Client: My target is 2-oxo-tetronate isomerase from Cupriavidus necator, with this sequence: MPRFAANLSMMYNEHAFLDRFAAAAADGFRAVEFLFPYEHAAAELRARLDANGLTQALFNAAPGDWAAGERGLAALPGREADFRGTIGRALEYAGVIGNDRIHVMAGLIPADADRARCRATYLENLAFAANAAAAQGVTVLIEPINTRDMPGYFLNRQDDGQAICKEVGAANLKVQFDCYHCQIVEGDVAMKLKRDIAGIGHIQIAGVPERHEPDVGELNYPYLFEVMDTLGYDGWIGCEYRPRAGTSAGLGWLKPYLGR

My starting design is a 78-residue minibinder: MTPLAREFRKLKKSPSDAAADEFFAWVEKNIPEDGEEGEAARRARAMYDLLLRDRGSDDPKFFSDLMSDLMYILFGPP

Structure prediction before any mutation:
């Protein structure tokens, strides 16, 4: 039976951030995820999780300056000290929040960049992150992201993500499989899930192409949820989408999976 | 940094109803309605208008949360 986490950075924007925990719990979610928690005290986030009986499935290490166009630091030569700082802070938060997954973003690579050097930097930084995270039982995740939405993003394909994890060789380094991005880049989503399931540490969903509810668009999510169950996936499925209207009003798709 | 990102950064640094009004007035004058930025800006305006009714305009935490939400609407999530 699939288990869903509400992405509180994308869903429940009808509420102030700290009020979104209760809103998700009231709709039947037992887990949450979010992008970047660093504007809130970790203890405040923990208090909301505890008060609502919620598990934290995932959050991200700081990606640089998002508004200025930065999309991660891990694959950027010359940013290694900054990257290490983001890992230390993410692990400090994880120690309080109690989550065991942190997503690390690769970064945007200029068209004229030395991609082999970027890749070498990426491997080195991921090895550092995985080693530091292992002391706390935390899994580091990397996510292939489509270049239509995020031009220049370093990591785009599922097989590349798996190859990078294998080359680093850390037991706690895995791929975050976002079905929305996978469909845009390569399709054949069920076969990628089958091929890569052992190396997948988190799954995310949204309707394609609009990035709304999973019952809107071209992907057959009821089928994909059956595939995930057949494969023995027992992690969380992150709901990272923009509701078309009110968040709760759009959760008809979730109801068959509640109360199990 | 795009002109939209530059204007949004001004709003994020010193958020207020007046600063938001200035930002959205700038958007109306400078961002074409029918592009991806225009669509994103309309969603951002709609969210801002929705949330203003439920919160006091002088609550700093409300504006901080709203600025983060607007950022992901305007510039996309991961």
């Amino acid at each position: 039976m699939p288990r869903f986490a509400a992405n509180l950075s994308m869903m429940y924007n009808e509420h102030a951030f700290l009020d979104r925990f209760a809103a998700a719990a009231a709709d039947g979610f037992r887990a949450v995820e979010f992008l970047f928690p660093y504007e809130h005290a970790a203890a405040e986030l923990r208090a909301r999780l505890d008060a609502n009986g919620l598990t934290q499935a995932l959050f991200n290490a700081a990606p640089g300056d998002w508004a200025a166009g930065e999309r991660g630091l891990a694959a950027l030569p010359g940013r290694e000290a900054d990257f290490r700082g983001t890992i230390g802070r993410a692990l400090e938060y994880a120690g309080v929040i109690g989550n065991d997954r942190i997503h690390v973003m690769a970064g945007l690579i200029p068209a004229d960049a030395d991609r082999a050097r970027c890749r070498a930097t990426y491997l080195e930084n991921l090895a550092f992150a995985a080693n530091a995270a292992a002391a706390q039982g935390v899994t580091v995740l990397i996510e292939p992201i489509n270049t239509r939405d995020m031009p220049g993003y370093f990591l785009n394909r599922q097989d590349d993500g798996q190859a990078i994890c294998k080359e680093v060789g850390a037991a706690n380094l895995k791929v975050q499989f976002d079905c929305y991005h996978c469909q845009i880049v390569e399709g054949d989503v069920a076969m990628k899930l089958k091929r890569d399931i052992a190396g997948i540490g988190h799954i995310q969903i949204a309707g394609v192409p609009e990035r709304h509810e999973p019952d809107v668009g071209e992907l057959n999510y009821p089928y994909l949820f059956e595939v995930m169950d057949t494969l023995g996936y027992d992690g969380w499925i992150g709901c990272e989408y923009r509701p078309r209207a009110g968040t709760s009003a759009g959760l008809g798709w979730l109801k068959p999976y509640l109360g199990r | 940094m795009t002109p939209l990102a530059r204007e949004f950064r001004k709003l994020k640094k010193s958020p207020s109803d007046a600063a938001a009004d200035e930002f959205f007035a700038w958007v109306e004058k400078n961002i074409p309605e029918d592009g991806e930025e225009g669509e994103a800006a309309r969603r951002a305006r709609a969210m801002y208008d929705l949330l203003l009714r439920d919160r006091g305009s002088d609550d700093p935490k409300f504006f901080s949360d709203l600025m983060s939400d607007l950022m992901y609407i305007l510039f996309g999530p991961p």

What is the site like?

Consultant: It is mostly loops, combining the target's hydrophobic L35, F36 and W66 with charged residues such as R20 and E39. The binder meets it mainly through helix 4 and the tail beyond. Every structure and effect on binding discussed here is computed, not measured.

Client: Does D69E loosen the binder's hold on the target?

Consultant: Yes, the predicted hold is reduced. On helix 4, D69 forms a salt bridge with target R20 and a hydrogen bond to target N13. Glutamate keeps the charge, so its extra length may be the trouble, but the variant has no reliable pose to confirm that. The start remains our baseline, the best design so far.

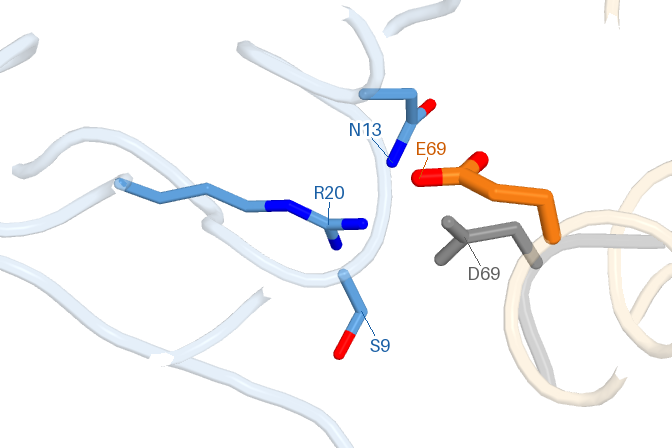
D69E laid onto the earlier pose, with the old side chain gray, the new one orange, and target S9, N13 and R20 blue. The close-ups each come from a single predicted structure, whose polar contacts are dashed; some don't hold up in repeat predictions, and the text doesn't count them.

Client: If Y72K were the only difference from the baseline, would binding stay the same?

Consultant: No, it is predicted to fall sharply. Y72, on helix 4, rests against target L35, F36 and W66. The variant cannot be placed with confidence; a charge probably suits that hydrophobic patch badly.

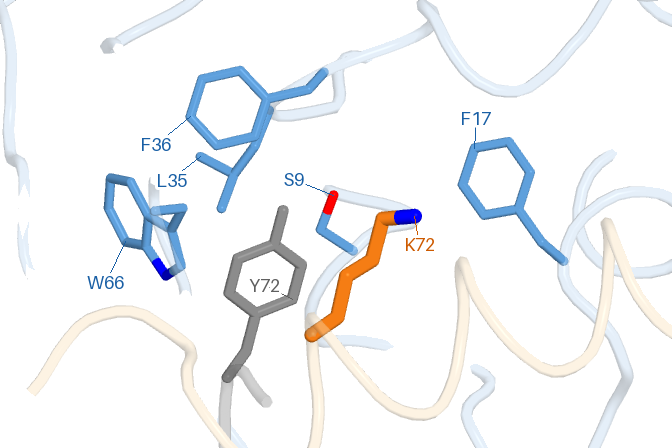
Y72K beside target L35, F36 and W66.

Client: Weaker or stronger: the binder with K61H?

Consultant: Stronger, in the prediction. K61 on helix 4 only grazes target L18 and E44, whereas histidine settles against both, perhaps because a compact ring fits better. Contacts also shift elsewhere. K61H joins the baseline.

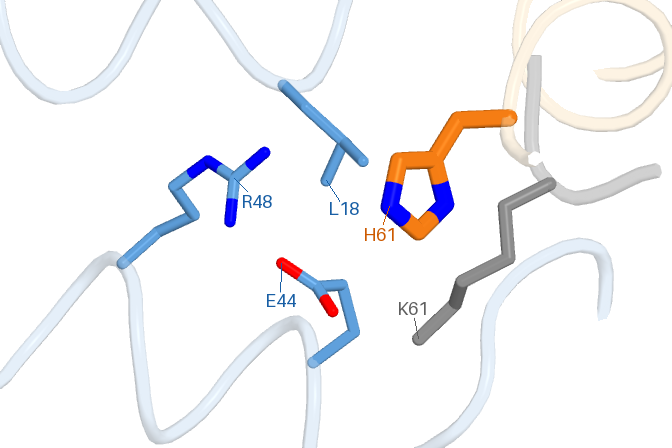
K61H near target L18, E44 and R48, with the old binder laid onto the new pose.

Client: How does D65R look for binding?

Consultant: Very poor; modelled binding deteriorates greatly. The binder's D65, on helix 4, touches target A16 and hydrogen-bonds to target H40. Arginine yields no trustworthy pose, and may be too bulky or wrongly charged here.

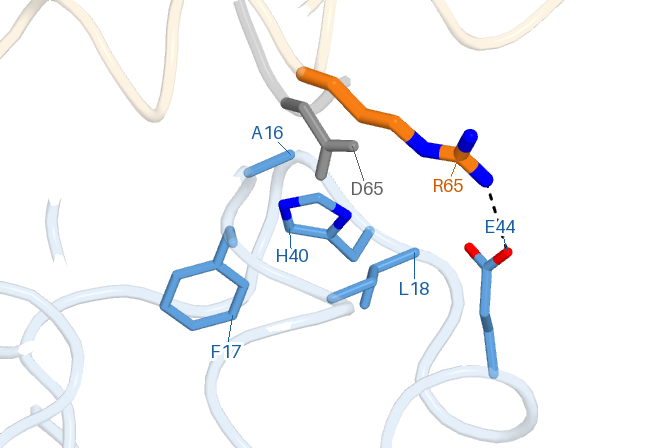
D65R among target A16, F17, L18 and H40.

Client: Does S64D reduce the hold?

Consultant: Yes, the computed hold weakens. S64, on helix 4, hydrogen-bonds to the backbone of target E39. Aspartate lies against target E39 and H40 but loses that bond, plausibly because it lacks serine's hydroxyl donor.

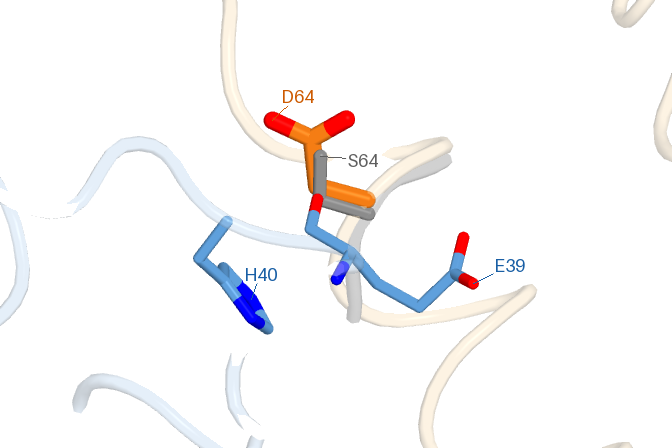
S64D beside target E39 and H40.

Client: With R55Y as the only change, would binding remain the same?

Consultant: No, it is expected to increase. In the baseline, R55 on helix 3 has no stable partner. Tyrosine lies against target A16 and D19 and hydrogen-bonds to the latter, so both ring and hydroxyl seem useful. R55Y is carried forward with K61H.

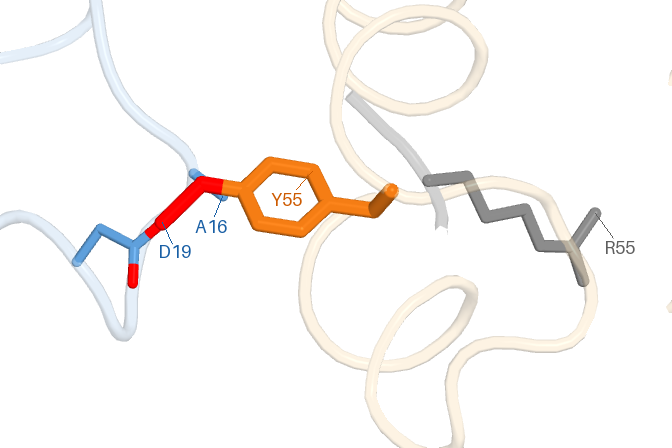
R55Y beside target A16 and D19.

Client: Weaker or stronger: Y72K on this baseline?

Consultant: Weaker, by prediction. Lysine still touches target S9 and L35, but gives up tyrosine's packing against target F36 and the hydrogen bond to its backbone. Again, a charge seems ill suited to this patch.

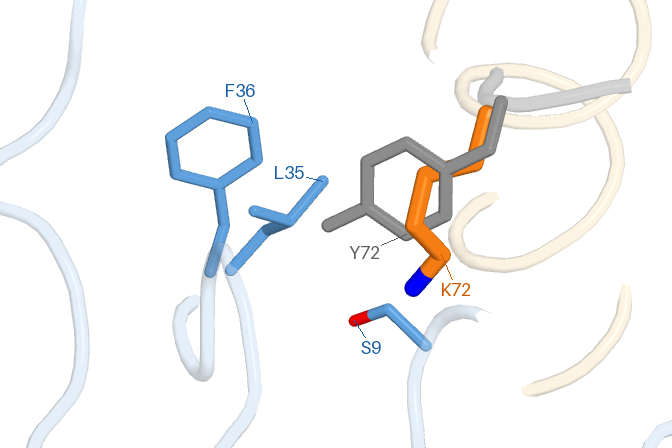
Y72K near target S9, L35 and F36.

Client: How does S68D look?

Consultant: Very poor, with a large predicted loss. S68 on helix 4 sits against target E39. Aspartate reaches target H40 too, but puts a negative charge beside that glutamate, and repulsion probably outweighs the added contact.

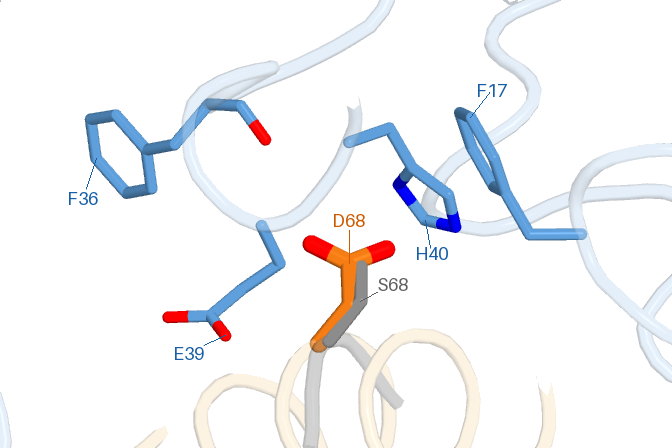
S68D among target F17, F36, E39 and H40.

Client: Does F75G weaken the grip?

Consultant: No, the modelled grip is about the same. This helix 4 position loses its contact with target A67, but its hydrogen bond to target R71 uses the binder's backbone and survives. The ring appears dispensable, though without a gain the baseline keeps F75.

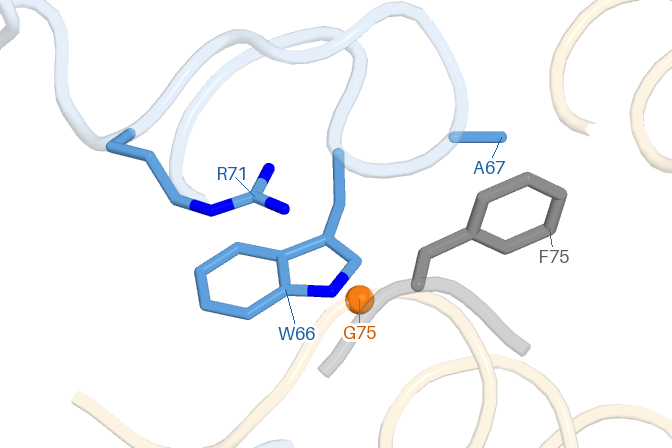
F75G near target W66, A67 and R71.

Client: If S64N were the only difference, would binding be unchanged?

Consultant: No, predicted binding decreases. Asparagine stays against target E39 but, like aspartate, loses the bond to its backbone. Contact with target H40 goes too, and binder Y55 parts from target D19. The smaller serine may simply fit better.

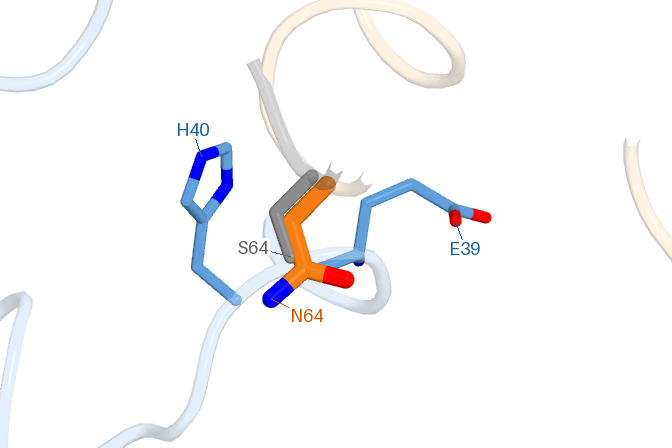
S64N beside target E39 and H40.

Client: Weaker or stronger with H61R?

Consultant: Weaker, as modelled. Arginine retains histidine's contact with target L18, loses target E44 and comes close to the positive target R48. Since lysine also trails histidine, a long, positive side chain seems a poor match.

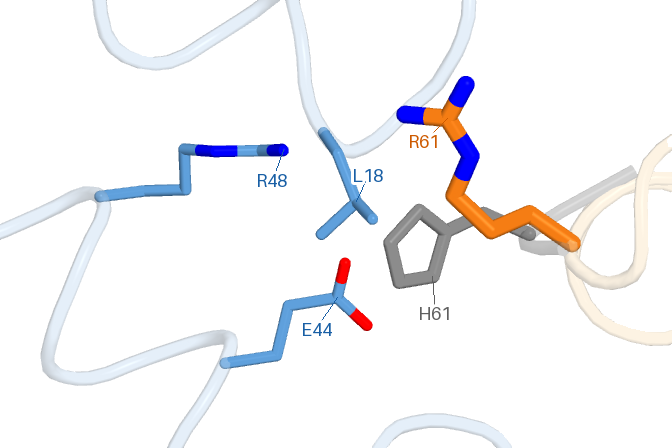
H61R near target L18, E44 and R48.

Client: How does D65S look for binding?

Consultant: Promising: predicted binding improves. Serine gives up the hydrogen bond to target H40 and only brushes that residue and target L18. Binder M71 gains contact with target F36, while binder S64 loses its bond to target E39, so that bond is not essential. These contacts don't readily explain the gain, though a small, neutral residue may sit more easily than aspartate or arginine. D65S enters the baseline.

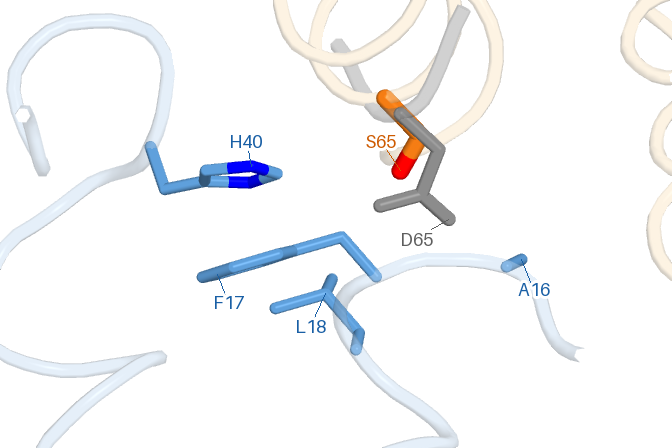
D65S among target A16, F17, L18 and H40.

Client: Does Y72L reduce how well the binder holds on?

Consultant: No, the predicted hold becomes firmer. Leucine keeps contact with target S9 and L35, and trades the packing and hydrogen bond at target F36 for contact with target W66. Taken with lysine's results, this suggests that hydrophobic fit matters more than the hydroxyl. Y72L is kept.

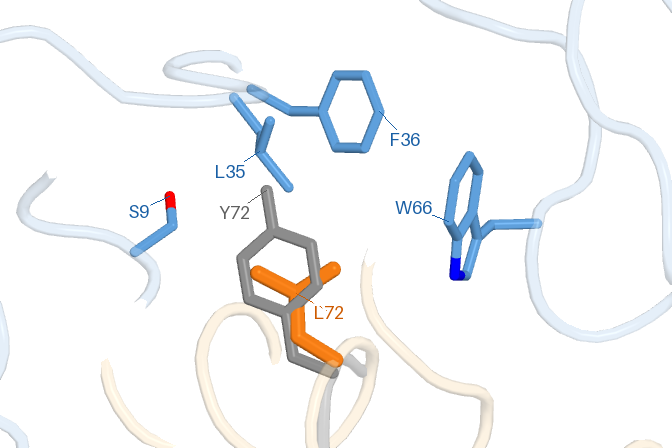
Y72L among target S9, L35, F36 and W66.

Client: Would binding stay the same with D69N alone?

Consultant: No, it is computed to drop steeply. The salt bridge to target R20 becomes a hydrogen bond from a neutral amide. Asparagine keeps roughly the size and glutamate the charge, yet both fare worse, so this position probably needs both properties.

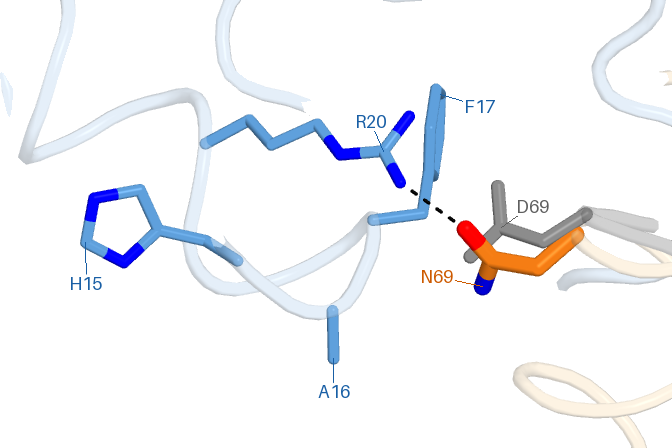
D69N near target H15, A16, F17 and R20.

Client: Weaker or stronger: the binder with M67F?

Consultant: Neither; predicted binding is about level. M67 on helix 4 hardly reaches target E39. Phenylalanine makes fuller contact, but a nonpolar ring probably gains little beside a carboxylate, and binder F8 loses contact with target A67. M67 stays.

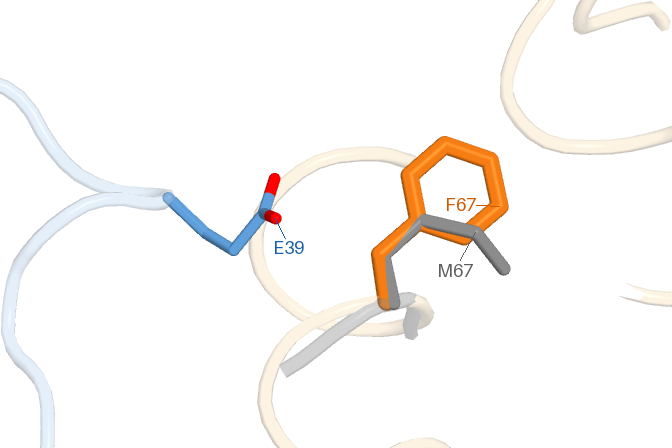
M67F beside target E39.

Client: Which design comes out best overall?

Consultant: The one carrying R55Y+K61H+D65S+Y72L, which has a confidently modelled interface and is predicted to bind far better than the start: MTPLAREFRKLKKSPSDAAADEFFAWVEKNIPEDGEEGEAARRARAMYDLLLRDYGSDDPHFFSSLMSDLMLILFGPP

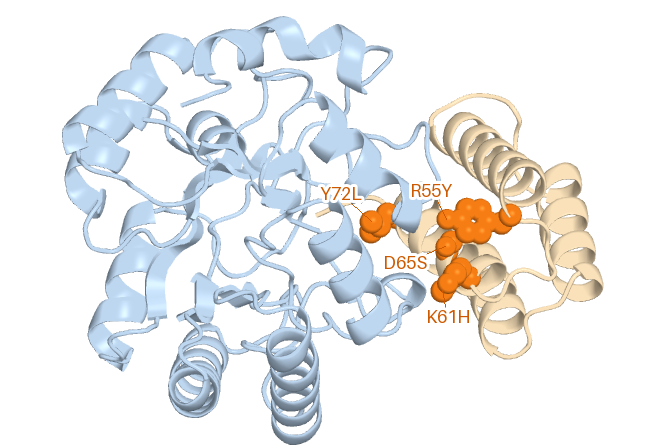
The final complex, with the target pale blue, the binder pale orange and the side chains that differ from the start as orange spheres.

Client: So what does this target want from a binder?

Consultant: The predictions favor an interface carried by helix 4, with aspartate at 69 paired with target R20 and a hydrophobic leucine at 72 against target L35 and W66. They prefer histidine at 61 against target L18 and E44, and small, neutral serines at 64, 65 and 68. From helix 3, they favor tyrosine at 55, reaching target A16 and D19. Binder M71 and the tail also contact the target, though no variant tests them, while positions 67 and 75 tolerate the changes tried.

They disfavor long, positive side chains at binder positions 61, 65 and 72, acidic ones at 64 and 68 beside target E39, asparagine at 64, and lengthening or neutralizing the aspartate at 69.